Editing a minibinder against an HU family DNA-binding protein

The target is an HU family DNA-binding protein from uncultured Alistipes sp.

Target sequence: MKSVIENCIKPLKNDKTMTKDELATKVAQKCGLSHSDALRAIEGMMTVMSGAFSSGENIYLRGFGTFKIVLRQAKNGRDISRNQEVSIPEHHAVKFIPCSRLKERVRKSNRCQH

Starting binder sequence: MSDDEILGKFFLAGMTILLDLAEGEISKEEARESIESLSSAAKEELPDNPFAKEMVDNFTEGANEVIDDADS

Structure prediction before any mutation:
């Protein structure tokens, strides 16, 4: 279906956005899985991560970083439109904290360009 | 599509971009562009969810920390 969602998304972005299908292809290659098994694993990860965040669980990925649940205090925001004082209630948010080892890997990899 | 699913896709794709950067598969400039495009696309899918948009921005901040550190 060439007139489907893919055409509308791709031309609009002109970006290096990885789709779920492309992610599954990479995982399948790295893990020796079929594409369909990789897709199922990715969908499972999306569900598990979402569930963990909703329940206040942190996700620690050794060598990569931590998705940490933090409590944000309530505050009043300002809308640039000026007609609204926006009240942002106390809530949980997810913060990604990269570990130093990930940062070192990136530094070393980027430094390889002579 | 649920907002949780949109966030999950965003986090997984963002992690993949950072791993590709760490493996030397893409440059820091390519990673920065990809993270910005991913973040913008995710927020367009979350028009009425400021909390989800905040989560997108929080990840982007951490991702940019990794990318910016590559110049140090």
């Amino acid at each position: 279906m060439k007139s489907v969602i893919e055409n509308c998304i791709k031309p609009l972005k002109n970006d290096k956005t990885m789709t779920k299908d492309e992610l599954a292809t990479k995982v399948a290659q790295k893990c020796g899985l079929s594409h369909s098994d990789a897709l199922r694993a990715i969908e499972g990860m999306m569900t598990v991560m979402s569930g963990a965040f909703s329940s206040g669980e942190n996700i620690y990925l050794r060598g990569f970083g931590t998705f940490k649940i933090v409590l944000r205090q309530a505050k009043n925001g300002r809308d640039i439109s000026r007609n609204q004082e926006v009240s942002i209630p106390e809530h949980h948010a997810v913060k990604f904290i990269p570990c130093s080892r990930l940062k070192e890997r990136v530094r070393k990899s980027n430094r390889c360009q002579h | 599509m649920s907002d949780d699913e949109i966030l999950g896709k965003f986090f997984l794709a963002g992690m993949t971009i950072l791993l590709d950067l760490a493996e030397g598969e893409i440059s820091k400039e390519e990673a920065r562009e990809s993270i910005e495009s991913l973040s913008s696309a995710a927020k367009e899918e979350l028009p009425d969810n400021p909390f989800a948009k905040e989560m997108v921005d929080n990840f982007t901040e951490g991702a940019n920390e990794v990318i910016d550190d590559a110049d140090s």

All structures and changes in binding described here are computed predictions, not experimental observations.

1. The starting binder is the first parent sequence, the design against which a variant is judged. S37T alters a binder serine that only grazes target T17, and F59L alters a helix 3 phenylalanine resting on target F67 and F96. The variant is predicted to bind far more weakly and is dropped. It has no reliable bound pose, so its contacts are unknown. Leucine may be too small to replace a ring between these aromatic strand residues, although S37T could contribute.

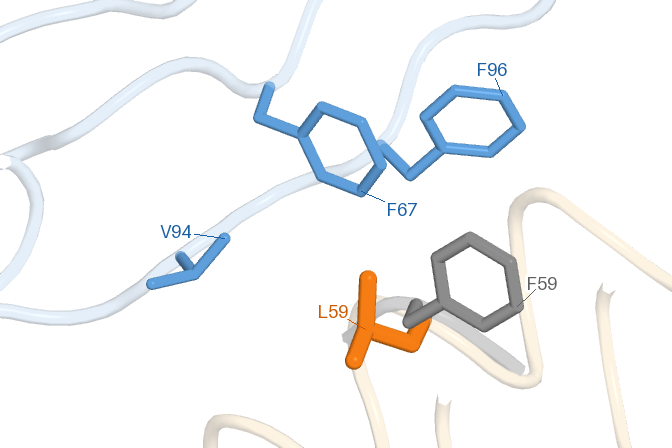
F59L near target F67, V94 and F96, with the old side chain gray, the new one orange and target residues blue. Each close-up shows one of several predicted models, with close polar atoms joined by dashes; only those that persist from model to model count as bonds in the text.

2. L18H changes a helix 1 leucine lying against target F64 and F96, while F51A changes a helix 3 residue lying against target P89 and H91. Predicted binding is much weaker, and the parent sequence stays. No dependable pose emerges. Histidine brings polar atoms to an oily surface and alanine removes a whole ring, so either edit could be responsible.

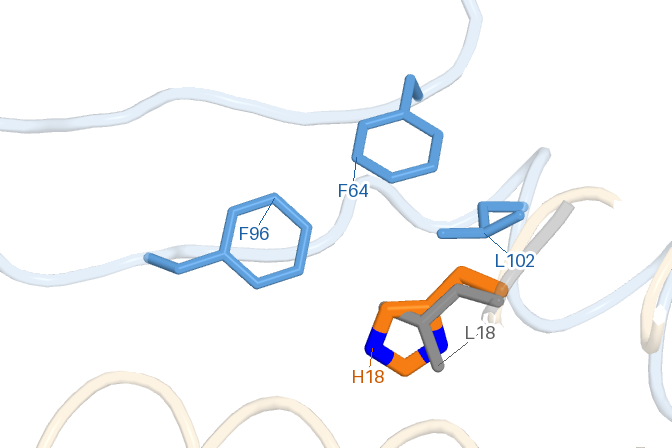
L18H overlaid on the parent's pose, near target F64, F96 and L102.

3. F51M replaces the same binder ring beside target P89 and H91. With it comes E54A, at a glutamate that forms a salt bridge with target R72 and both hydrogen-bonds to and leans on target H91. This variant is also predicted to bind far more weakly and is discarded. The model cannot place it with confidence. Alanine cannot make the polar bonds, and flexible methionine may substitute poorly for a flat ring.

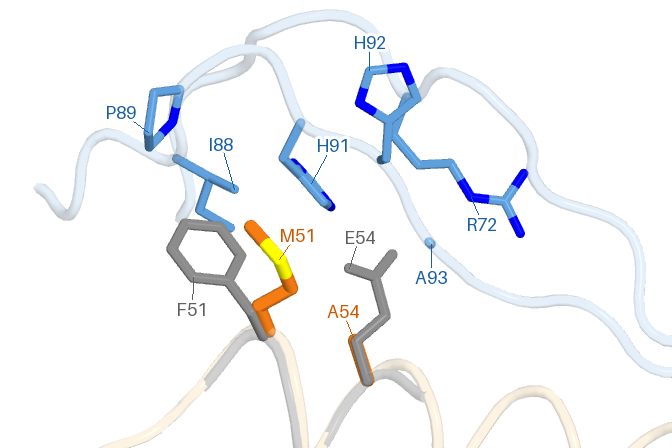
E54A and F51M overlaid on the parent's pose, near target R72, P89 and H91.

4. In binder helix 1, M15 contacts target F64 and F67, and D20 pairs with target K26. The edits are M15F and D20V. Together they are predicted to weaken binding greatly, and neither is kept. The pose is uncertain, but a rigid ring may crowd the site that methionine fills, and valine gives up a salt bridge.

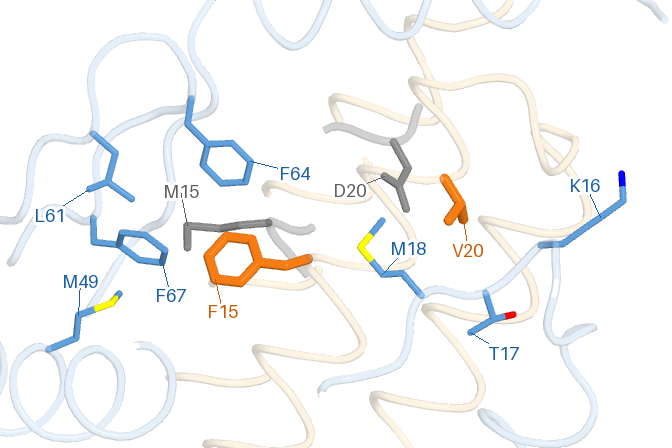
M15F and D20V, with target M18, M49, F64 and F67 among the residues drawn.

5. F59L again removes the ring that meets target F67 and F96, now alongside A70I, at a binder loop residue just brushing target V106 and R107. The variant is predicted to bind far more weakly and is set aside. It too lacks a trustworthy pose. Large losses with different companion edits suggest that binder F59 matters, though F59L is never tested alone.

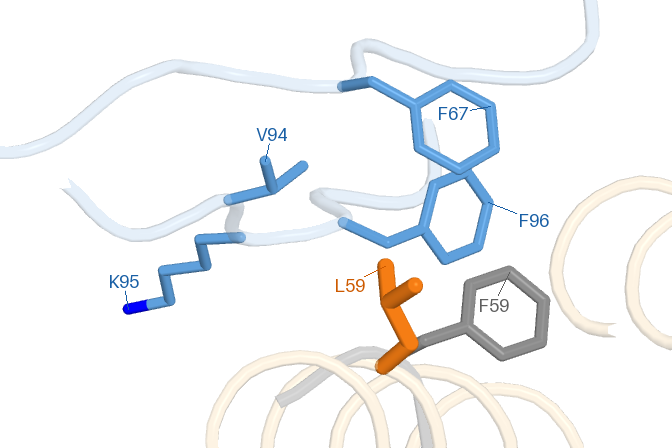
F59L overlaid on the parent's pose, near target F67, V94, K95 and F96.

6. K9R alters a binder lysine touching target M46, and L12D alters a leucine set against target I42, M45, M46 and M49. Much weaker binding is predicted, so the parent sequence stands. No convincing complex is found. L12D is the likelier cause, since burying a charge among hydrophobic side chains is costly, whereas K9R keeps the existing charge.

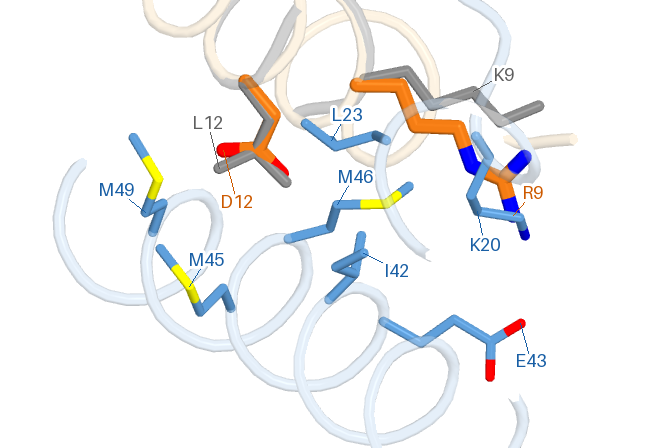
L12D and K9R overlaid on the parent's pose, near target I42, M45, M46 and M49.

7. T16L replaces a helix 1 threonine that contacts target M18 and L23. A41S replaces a helix 2 alanine with no steady target contact. The variant is predicted to bind more tightly and becomes the parent sequence. Binder L16 lies along target K26, and binder S41 touches and hydrogen-bonds to target T17, while binder E54 stops leaning on target H91. The gain could come from leucine meeting the hydrocarbon stem of lysine, from the new hydrogen bond, or from both.

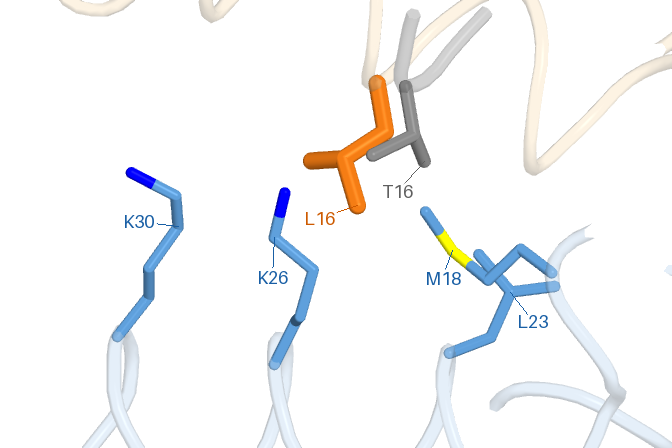
T16L near target M18, L23, K26 and K30.

8. Binder M15 now touches target M49, F64 and F67, and binder S41 bonds to target T17. Editing them to M15F and S41N gives a variant that is predicted to bind more weakly and is not kept. N41 preserves the hydrogen bond, and F15 meets target M45, L61, F64 and F67. However, binder L18 loses target F96, and the backbone of binder K28 loses a hydrogen bond to target N110. The ring may fit only by displacing its neighbors, which would agree with variant 4.

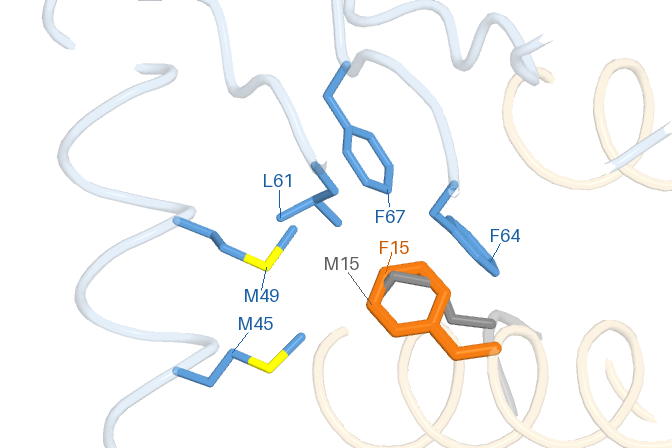
M15F near target M45, M49, L61, F64 and F67.

9. M15R changes the same methionine amid target M49, F64 and F67, and A63L enlarges a helix 3 alanine that skims target F96. The pair is predicted to bind far more weakly and is rejected. Without a reliable pose the cause is uncertain, but arginine's charge is a poor match for so hydrophobic a site.

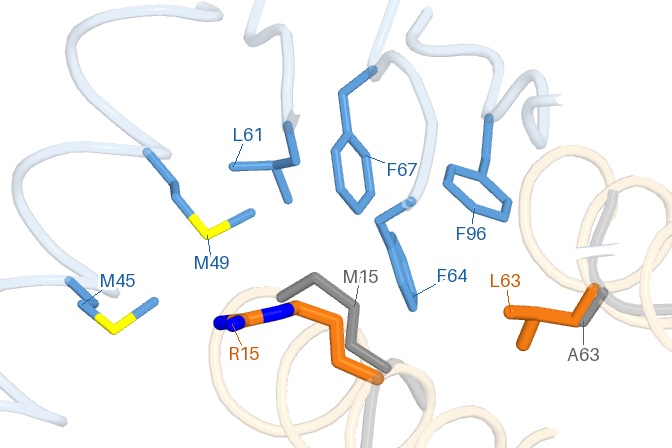
M15R and A63L overlaid on the parent's pose, near target M49, F64, F67 and F96.

10. At the end of binder helix 3, D69 rests on target K103 and forms a salt bridge with target R107. D71, in the following loop, has no steady contact. With D69V and D71P, the binder is predicted to bind more tightly, and both edits pass into the parent sequence. V69 fits against target K103, V106 and R107, and P71 against R107. Binder E65 no longer leans on target K103, and the bond from binder K28 to target N110 goes. Nonpolar contact with valine and the long stems of the basic residues apparently outweighs the lost salt bridge.

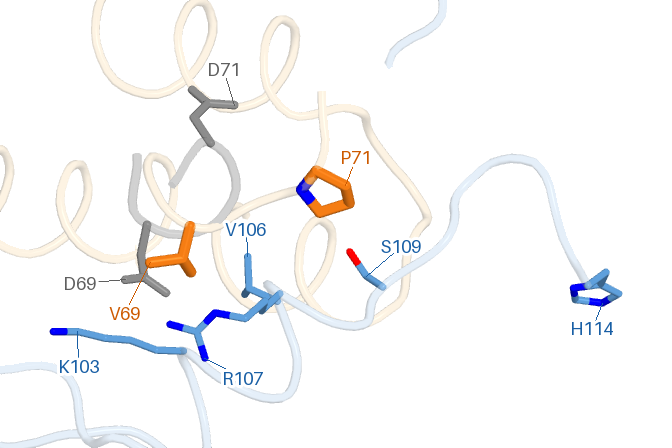
D69V and D71P near target K103, V106 and R107.

11. L16Y changes a binder leucine that in the current parent touches target L23, and E33Y changes a helix 2 residue with no steady contact. Predicted binding is about the same, so the parent sequence is retained. Y16 spreads over target M18, L23 and K26, while Y33 finds no partner. Binder L12 gains target M46, but binder D20 loses a salt bridge to target K30, so gains and losses may cancel.

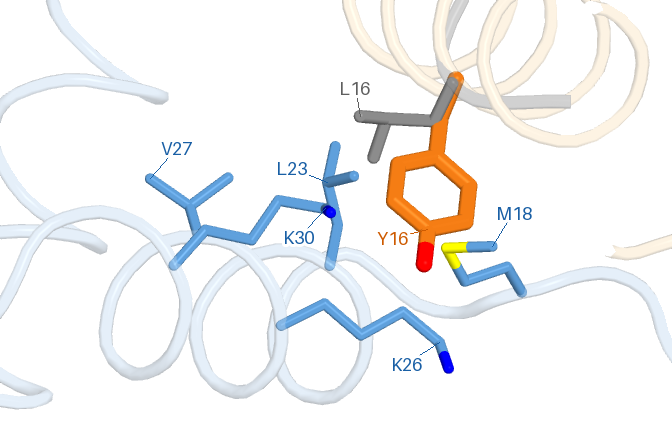
L16Y near target M18, L23, K26 and K30.

12. L38R alters a helix 2 leucine with no steady target contact, and A63L again replaces the alanine skimming target F96. The variant is predicted to bind more weakly and is dropped. R38 only grazes target K16, T17 and M18, and L63 still makes little contact with F96. Binder L12 and E54 gain contact with target M46 and H91, respectively, but binder F11 loses target F67 and binder L18 loses target F96. The edits may disturb the binder's own packing and so loosen its hold on the aromatic surface.

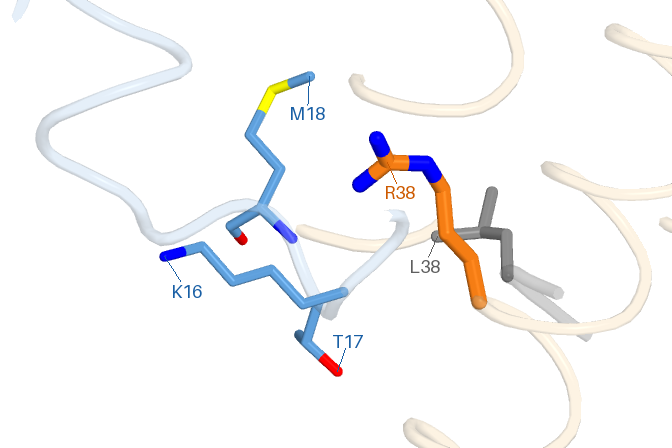
L38R near target K16, T17 and M18.

13. D4A removes a binder aspartate that touches and hydrogen-bonds to target S50, while F10I changes a helix 1 residue with no steady contact. The prediction is essentially unchanged, and the edits are not adopted. A4 merely brushes S50, I10 makes no lasting contact, and other binder residues trade contacts around target M46 and M18. The hydrogen bond seems dispensable, perhaps because water can replace it.

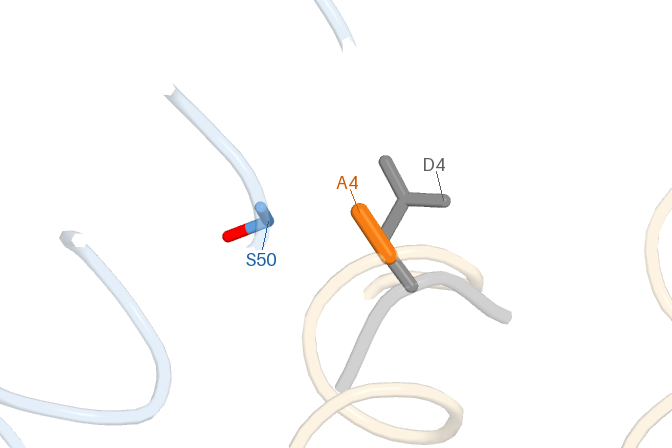
D4A beside target S50.

14. G8D adds a side chain where binder glycine hardly reaches target M46, and K9L replaces a binder lysine now lying against target T19. This variant is predicted to bind more tightly and takes over as the parent sequence. D8 contacts M46 and hydrogen-bonds to target S50, which binder D4 releases. L9 meets target K20 and M46. Binder A13 also gains target M18, and binder E23 pairs with target R105. Filling the space around M46, removing a positive charge near K20 and replacing a helix-weakening glycine could all help.

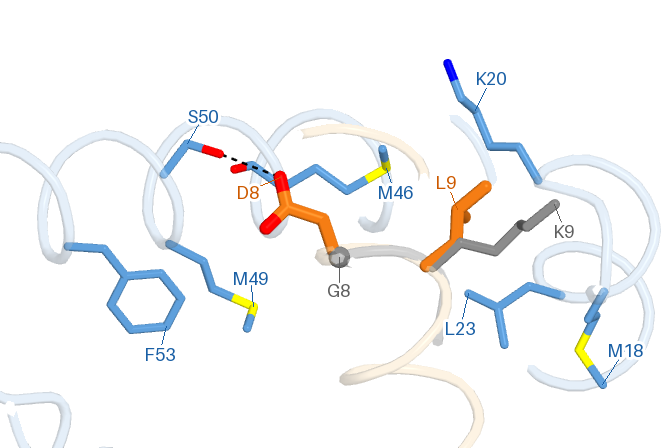
K9L and G8D near target K20, M46 and S50.

15. D8Y replaces the binder aspartate at target M46 and S50, and F51Y adds a hydroxyl to the ring against target P89 and H91. Binding is predicted to be about as tight as before, and the parent sequence remains. Y8 covers target M46, M49, S50 and F53 without the hydrogen bond, while Y51 keeps only H91. Binder F11 loses F53 and binder L12 loses M49, so Y8 may largely take over surface its neighbors already covered.

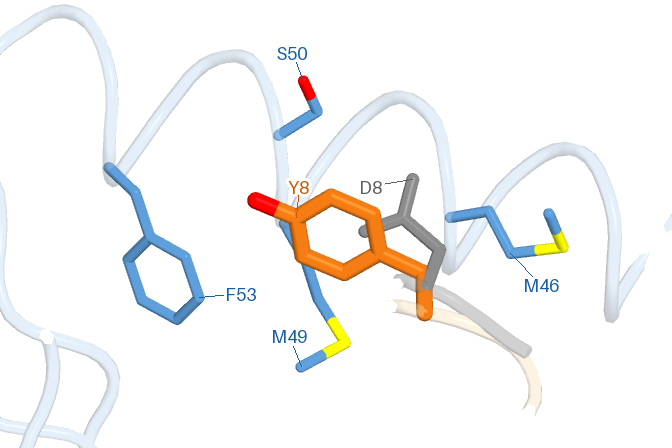
D8Y near target M46, M49, S50 and F53.

16. F11L shrinks a binder residue contacting target M49, F53 and F67, and V69L lengthens one contacting target K103, V106 and R107. The variant is predicted to bind about equally well and is not taken forward. L11 keeps M49 and F53, whereas L69 keeps only K103. Binder M55 gains target F53, which may compensate in part, but the contacts do not fully explain the tolerance.

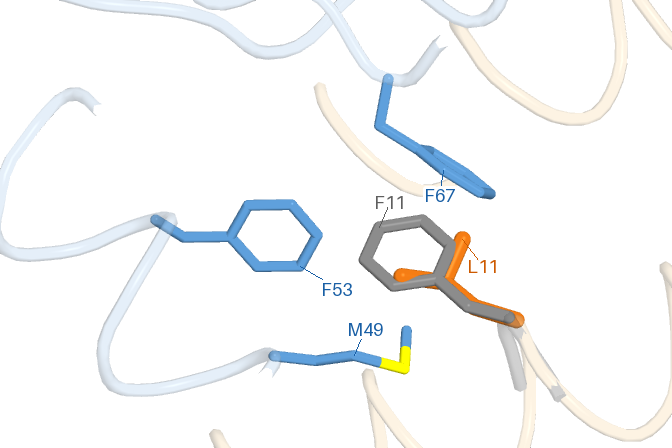
F11L near target M49, F53 and F67.

17. Binder N58 hydrogen-bonds to target R72 and the backbone of target V94, and binder P71 rests on target R107. The edits N58D and P71N leave predicted binding much as it was, and neither is kept. D58 forms a salt bridge with R72 and touches target K95, while N71 hydrogen-bonds to the backbone of R107. Each position seems to exchange one useful interaction for another.

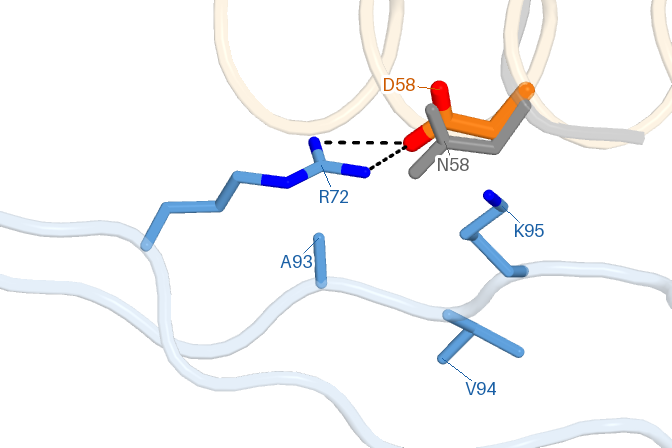
N58D near target R72, A93, V94 and K95.

18. F51Y returns at the ring beside target P89 and H91, paired with K53R at a helix 3 position without steady contact. No clear change in binding is predicted, so the parent sequence holds. Y51 again keeps H91, R53 finds no partner, and binder E23 loses its salt bridge to target R105. Set against variants 2 and 3, this suggests that an aromatic ring is what position 51 needs.

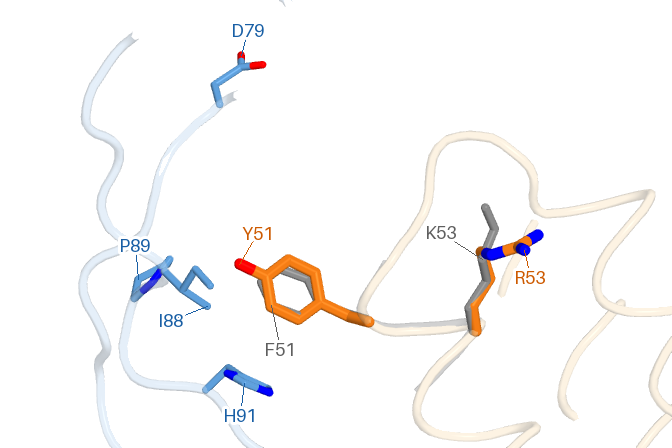
F51Y and K53R near target I88, P89 and H91.

19. L12A trims the binder leucine now contacting target L23, M45 and M49. E54Q neutralizes the glutamate that bonds to target R72 and H91. The variant is predicted to bind far more weakly and is discarded. A12 scarcely reaches L23 and M45, and Q54 has no steady contact. New contacts from binder L16 and D20 to target K26 evidently do not compensate. A hydrophobic cavity and a lost charge pair are both plausible causes, in line with variants 6 and 3.

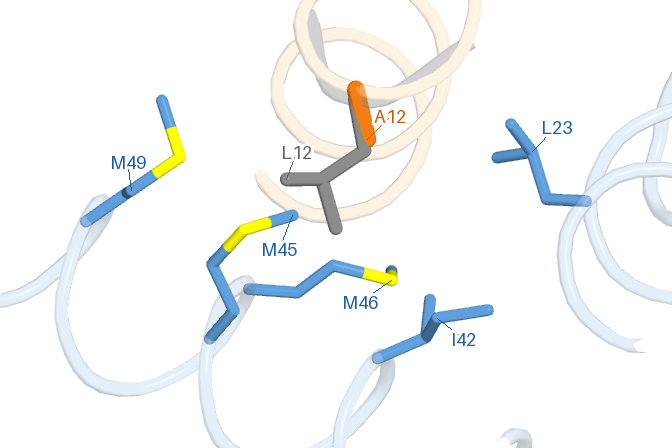
L12A near target L23, I42, M45, M46 and M49.

The best design is variant 14, which carries G8D, K9L, T16L, A41S, D69V and D71P and is predicted to bind far more tightly than the starting binder.

Final binder sequence: MSDDEILDLFFLAGMLILLDLAEGEISKEEARESIESLSSSAKEELPDNPFAKEMVDNFTEGANEVIDVAPS

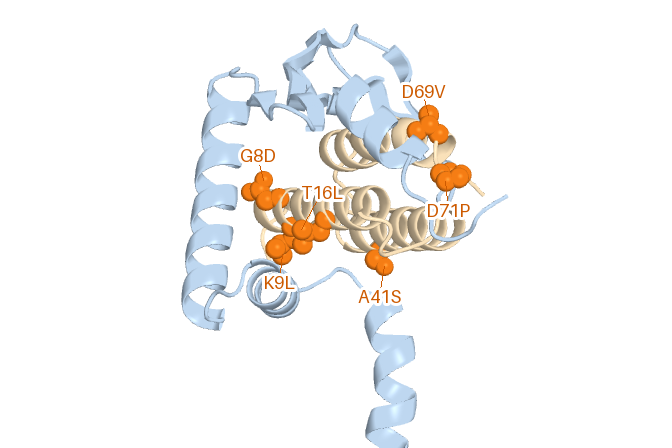
The final complex, with the target pale blue, the binder pale orange and side chains that differ from the start shown as orange spheres.

The predictions favor a binder that covers this target's hydrophobic surface with closely fitting nonpolar side chains. Binder L12 sits against target L23, M45 and M49, while binder M15, L18 and F59 cover target F64, F67 and F96. Position 11 accepts phenylalanine or leucine, and position 51 phenylalanine or tyrosine beside target H91. Target R72 appears to need a glutamate at binder position 54, supported by asparagine or aspartate at 58.

Predicted gains come at the margins. They involve a side chain at binder position 8 and leucine at 9 near target M46, leucine at 16 with serine at 41, and valine at 69 with proline at 71 against target K103, V106 and R107. Because edits come in pairs, each individual assignment is an inference.

The predictions argue against charged or polar groups in the hydrophobic center, smaller side chains at binder positions 12 and 59, loss of the ring at 51 or the charge at 54, and extra bulk at 15 or 63. A larger side chain that simply touches more of the target is not, in itself, expected to tighten binding.